The target was ZnuC, the ATP-binding protein of the bacterial high-affinity zinc uptake system.

Target sequence: MPEGRRSPADRAEVVAELEHVCVDFGGDRVLDQVDLRIRRGDFLGVIGPNGAGKTTLLRVLLGLVRPTCGHVRLFGQELRRFRDWHRVGYVPQKAVAFETRFPATVLEVVLSGRAGRVGAGRRFGPHDRGAAEAALRTTGLWELRDRLVGRLSVGQQQRVFIARALANEPELLLLDEPTVGVDPEGEERFYGLLRHLNRERGTTVVLVSHDVTAVAREVSQLACLNRTLFFHGPPEEALRAGTVERLYGARNLVVAHRH

Starting nanobody (numbered sequentially, not by an antibody scheme): EVQLVESGGRLVRTGGSLRLSCAASGFTSRILLMGWFRQAPGKEREVVAAILVSTGGTTHASFVKGRFTISRDNAKNTVYLQMNSLKPEDTAVYYCAADPFSLRLDEDEFVYWGQGTQVTVSS

All structures and outcomes were computed, not measured, with each effect judged by comparing predicted interfaces.

## Design 1: S29F/P100L

S29F/P100L left computed binding about level with the start, which remained the running best. In CDR1, F29 settled against target G116, which serine had only grazed. In CDR3, position 100 lost its backbone hydrogen bond to target R164, while L105 gained contact with target F102. These changes may have offset each other.

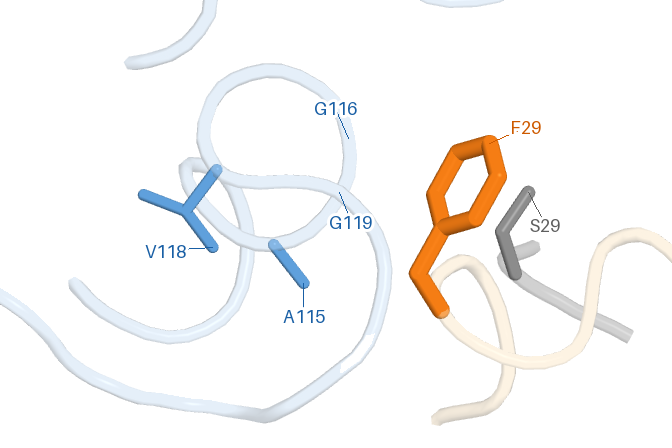
S29F near target A115, G116 and V118, with the old side chain gray, the new one orange and target residues blue. Dashes in these pictures mark polar contacts in a single prediction; the discussion ignores those that don't recur across predictions.

## Design 2: L33F/F101L

L33F/F101L underperformed the running best in silico by a wide margin. Binder L33 in CDR1 had rested on target F102, and F101 in CDR3 had lain among target L62, L64, Y90 and P92. The variant could not be placed reliably. Crowding at 33 or a poorer hydrophobic fit at 101 could have been responsible.

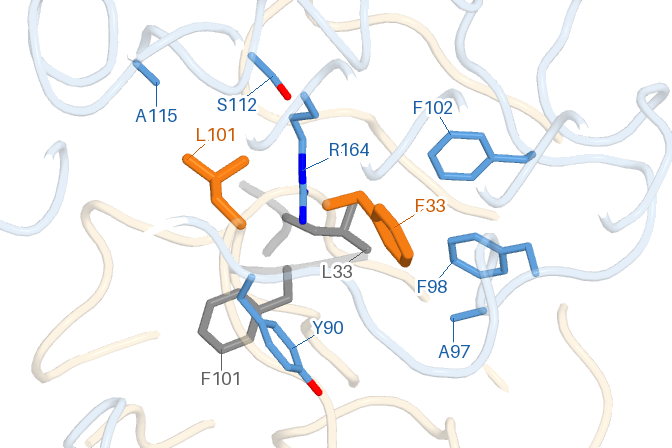
L33F/F101L with target Y90, F98, F102 and R164.

## Design 3: P100W/F101V

Computed binding went down with P100W/F101V. Binder V101 kept target Y90 and P92 but no longer reached L62 or L64. W100 took over both leucines and retained the backbone bond to target R164, although binder L32 lost contact with that arginine. A neighboring ring apparently could not substitute for the phenylalanine, but neither replacement was tested alone.

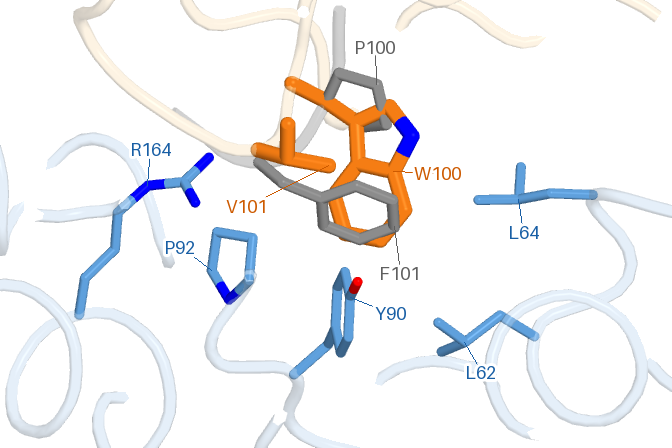
P100W/F101V beside target L62, L64, Y90, P92 and R164.

## Design 4: L32Q/T58F

L32Q/T58F performed much like the running best in silico and was not kept. Binder position 32 traded contact with target R164 for hydrogen bonds to target S112, while F58 in CDR2 only brushed the target, as threonine had. Binder P100 reached target L64 but lost its bond to R164, and binder L103 left target F102. The new polar contacts may merely have balanced these losses.

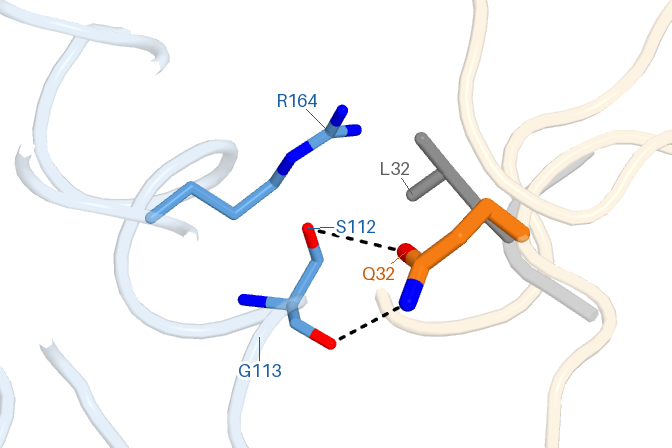
L32Q with target S112, G113 and R164.

## Design 5: L52K/E109T

With L52K/E109T, computed binding went down sharply, and no dependable complex was predicted. Binder L52 in CDR2 had lain against target F102, whereas E109 in CDR3 had no consistent partner. A charge placed at a hydrophobic contact was therefore the likelier cause, though the pair did not isolate it.

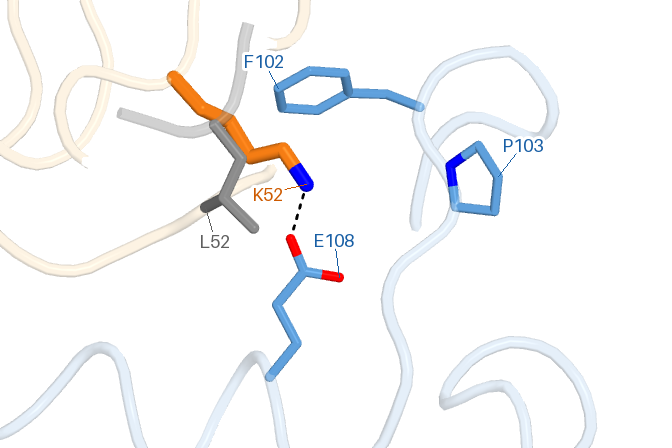
L52K near target F102, P103 and E108.

## Design 6: L32D/L105Q

L32D/L105Q strongly underperformed in silico, leaving the binder's placement uncertain. Binder L32 had touched target R164, and L105 had made no stable contact. Because glutamine had been tolerated at 32 in design 4, the cost of partly burying a short, charged aspartate seemed more plausible than a strict need for leucine. L105Q may also have contributed.

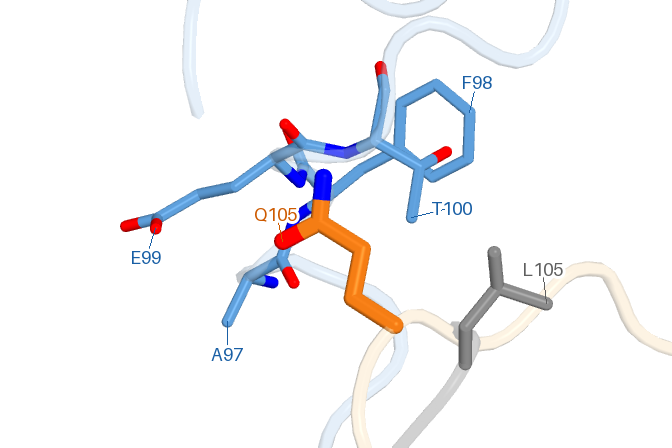
L105Q laid onto the earlier design's pose, with target A97, F98, E99 and T100.

## Design 7: L52W/T58Y

Computed binding fell far below the running best with L52W/T58Y. Both replacements enlarged CDR2 side chains, where L52 had met target F102 and T58 had skimmed target P103. No trustworthy arrangement emerged for the variant. Since design 4 had accommodated a ring at 58, crowding by W52 was the more probable explanation.

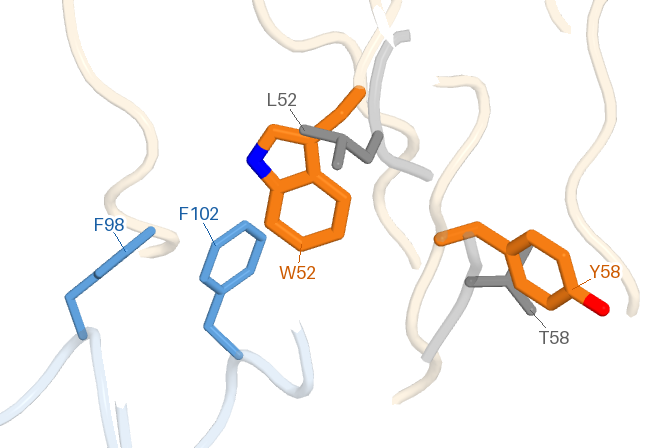
L52W/T58Y beside target F98 and F102.

## Design 8: R104L

R104L made no appreciable difference to computed binding and was set aside. The CDR3 arginine had lain along target K94 and A97, while leucine only grazed target T100 and R101. Binder L103 gained a backbone hydrogen bond with target F102 and contact with A104, and binder T59 reached target P103. These additions may have compensated for the arginine's lost contacts.

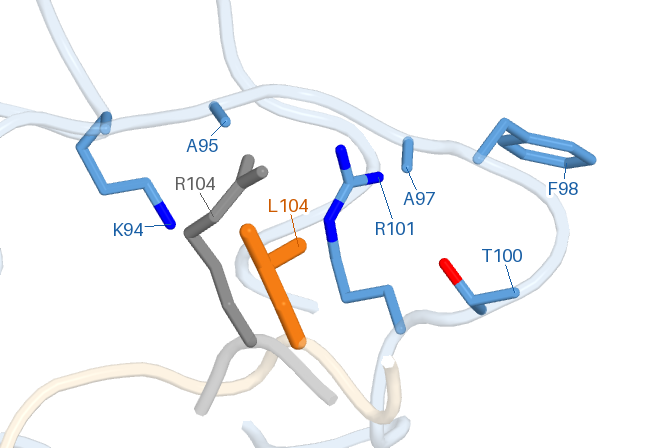
R104L with target K94, A97, T100 and R101.

## Design 9: S29P

S29P roughly matched the running best in silico and was not retained. Proline gave up the serine's faint contact with target A115 and G116. Binder S54, F101 and L103 also lost contact with target F124, L62 and F102, respectively, suggesting that these particular contacts were dispensable.

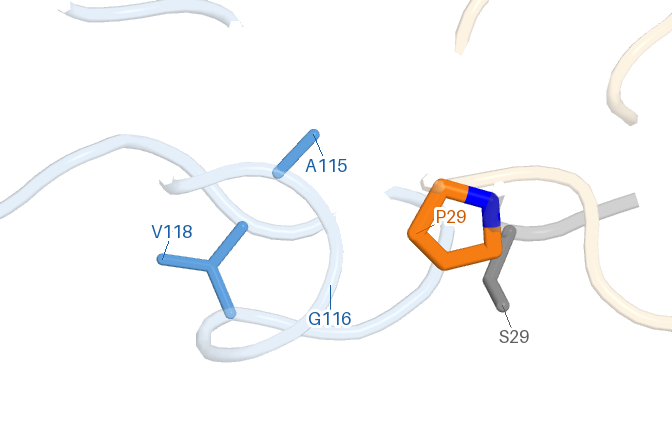
S29P near target A115, G116 and V118.

## Design 10: S29N/L105P

S29N/L105P underperformed in silico. Binder N29 formed a new hydrogen bond to the backbone of target G116, and P105 lightly touched target F98. However, binder P100 lost its bond to target R164, and L103 parted from target F102. Design 4 had absorbed those same losses, so they were an incomplete explanation. Proline, which restricts the backbone and lacks an amide hydrogen, may have suited CDR3 poorly at 105.

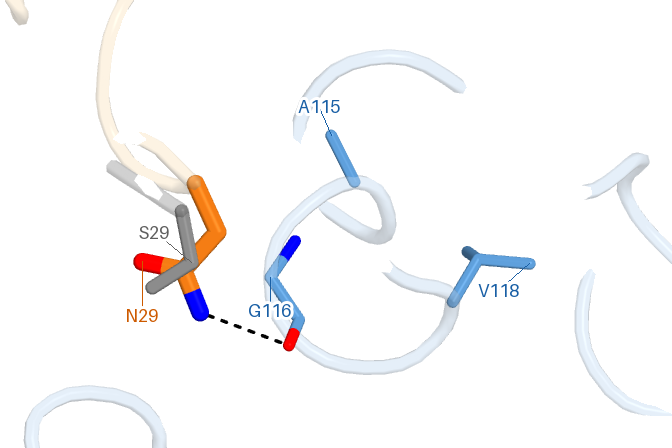
S29N beside target A115, G116 and V118.

## Design 11: G57R/S102T

Computed binding went up with G57R/S102T, which replaced the start as the running best. Where glycine had scarcely reached target F102, R57 in CDR2 lay against it and formed a salt bridge with target E108. Arginine plausibly suited this spot by offering both a long aliphatic stem and a positive tip.

In CDR3, T102, a methyl group larger than serine, made firmer contact with target P92 and reached A95. Binder L103 gained target A104, and L105 gained target R101 and F102, while binder F101 lost target L62. Neither replacement could be credited alone.

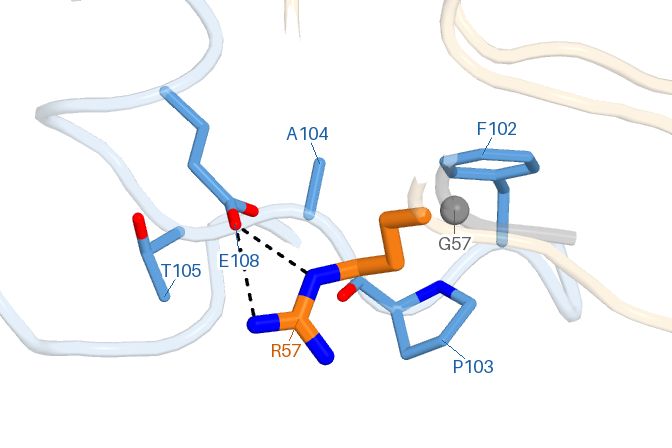
G57R with target F102, P103 and E108.

## Design 12: L52Y

Added to the new running best, L52Y underperformed heavily in silico. Binder L52 had fitted against target F102 and E108, and the tyrosine variant gave no reliable binding geometry. This single replacement isolated position 52 as sensitive. Together with the lysine and tryptophan designs, it suggested a space suited to a compact, nonpolar side chain.

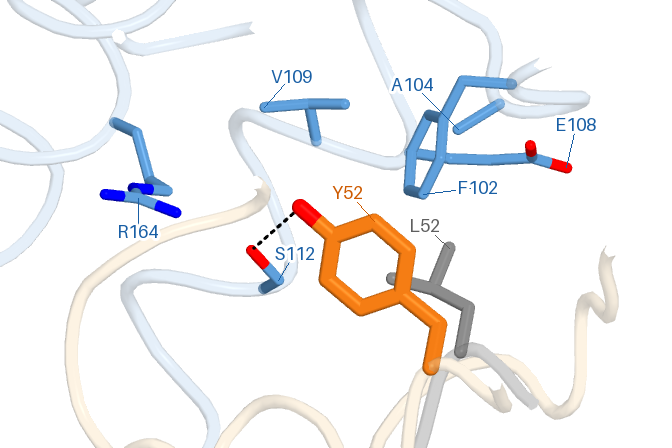
L52Y among target F102, A104, E108 and V109.

## Design 13: D99N/P100L

D99N/P100L outperformed the running best in silico, and both replacements were carried forward. Binder position 99 had no persistent target contact before or after, L100 preserved the backbone bond to target R164, and L105 lost its contacts with target R101 and F102. The contacts did not explain the gain. P100L had also appeared in the neutral design 1, but the different partner and background prevented assigning the benefit to D99N.

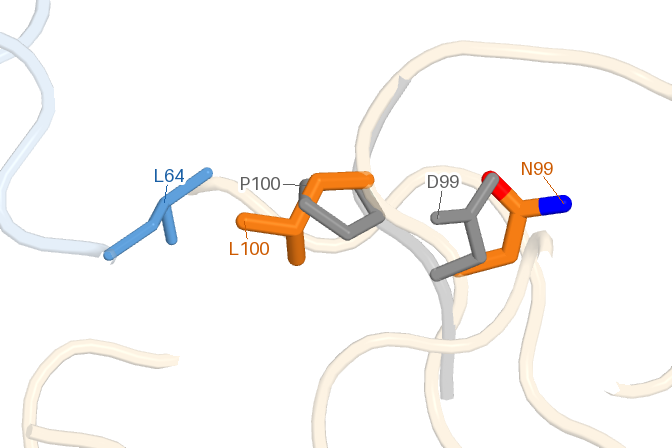
D99N/P100L near target L64.

## Design 14: T102R/E109Q

Computed binding held about steady with T102R/E109Q, so the running best stood. Binder R102 kept target P92 and added contact with A95 and a hydrogen bond to the Q93 backbone, while binder position 109 stayed unengaged. Binder L103 formed a backbone bond with target F102, and L105 and D106 bonded to target T100, but R57 lost contact with target P103. The extra hydrogen bonds brought no evident advantage, perhaps because they replaced bonds to water.

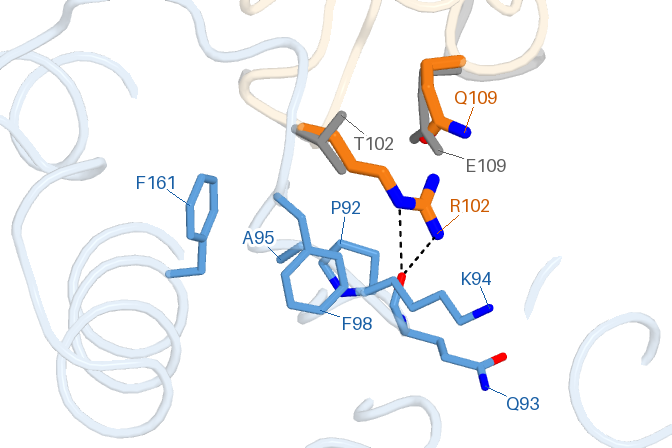
T102R/E109Q with target P92, Q93, K94 and A95.

## Design 15: R104V

R104V raised computed binding and was kept. Binder R104 had by then only skimmed target K94 and A97, whereas valine sat against target F98. Binder L103 and L105 made backbone-to-backbone hydrogen bonds with target F102 and T100, respectively, and T59 took over from R57 in resting on target P103.

Beta-branched valine may have favored an extended backbone while meeting the aromatic ring. Design 14 had formed the same backbone bonds without benefit, and leucine in design 8, on an earlier background, had not engaged target F98, so that contact may have mattered.

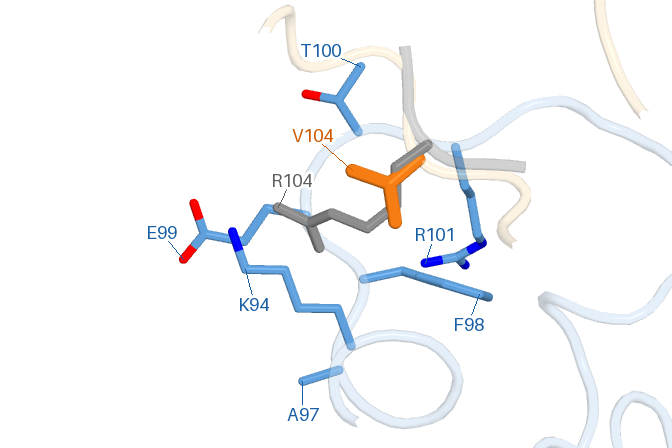
R104V beside target K94, A97, F98 and T100.

## Overall result and target preferences

The best design overall was design 15, carrying G57R/D99N/P100L/S102T/R104V. It far outperformed the start in silico, and its interface was predicted with confidence.

Final sequence: EVQLVESGGRLVRTGGSLRLSCAASGFTSRILLMGWFRQAPGKEREVVAAILVSTGRTTHASFVKGRFTISRDNAKNTVYLQMNSLKPEDTAVYYCAANLFTLVLDEDEFVYWGQGTQVTVSS

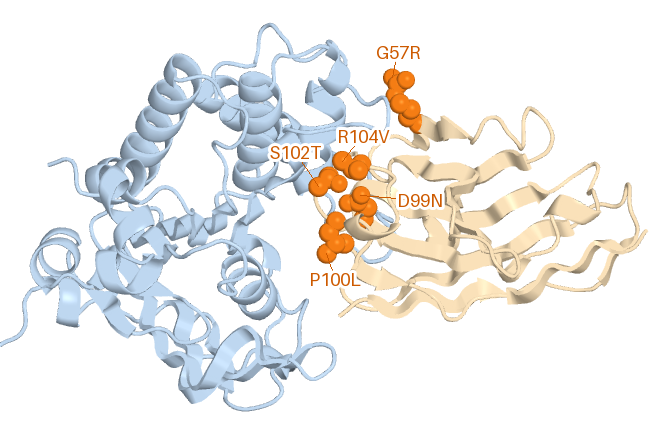
The whole final complex, with the target pale blue, the binder pale orange and the side chains changed from the start as orange spheres.

The predictions favored a binder that covered two hydrophobic areas. Target F102 was surrounded by binder L33, A50, L52, T59, L103 and L105, with L103 also reaching target V109, V149 and F161. Target L64, Y90 and P92 were met by binder F101, where both designs with a smaller aliphatic side chain fared worse. CDR1 added contacts from F27 and R30 to target R83 and W85, respectively.

Around these areas, the predictions favored arginine at binder 57 facing target E108, introduced together with threonine at 102, and a small branched hydrophobe at 104 against target F98. The preferred CDR3 also carried the N99/L100 pair and made backbone hydrogen bonds to target T100, F102 and R164.

Above all, the predictions favored keeping a compact hydrophobe at binder 52 and avoiding rings or charge there. Paired replacements also argued, less directly, against aspartate at binder 32, phenylalanine at 33 and proline at 105. No design altered at binder 29 or 58 improved computed binding.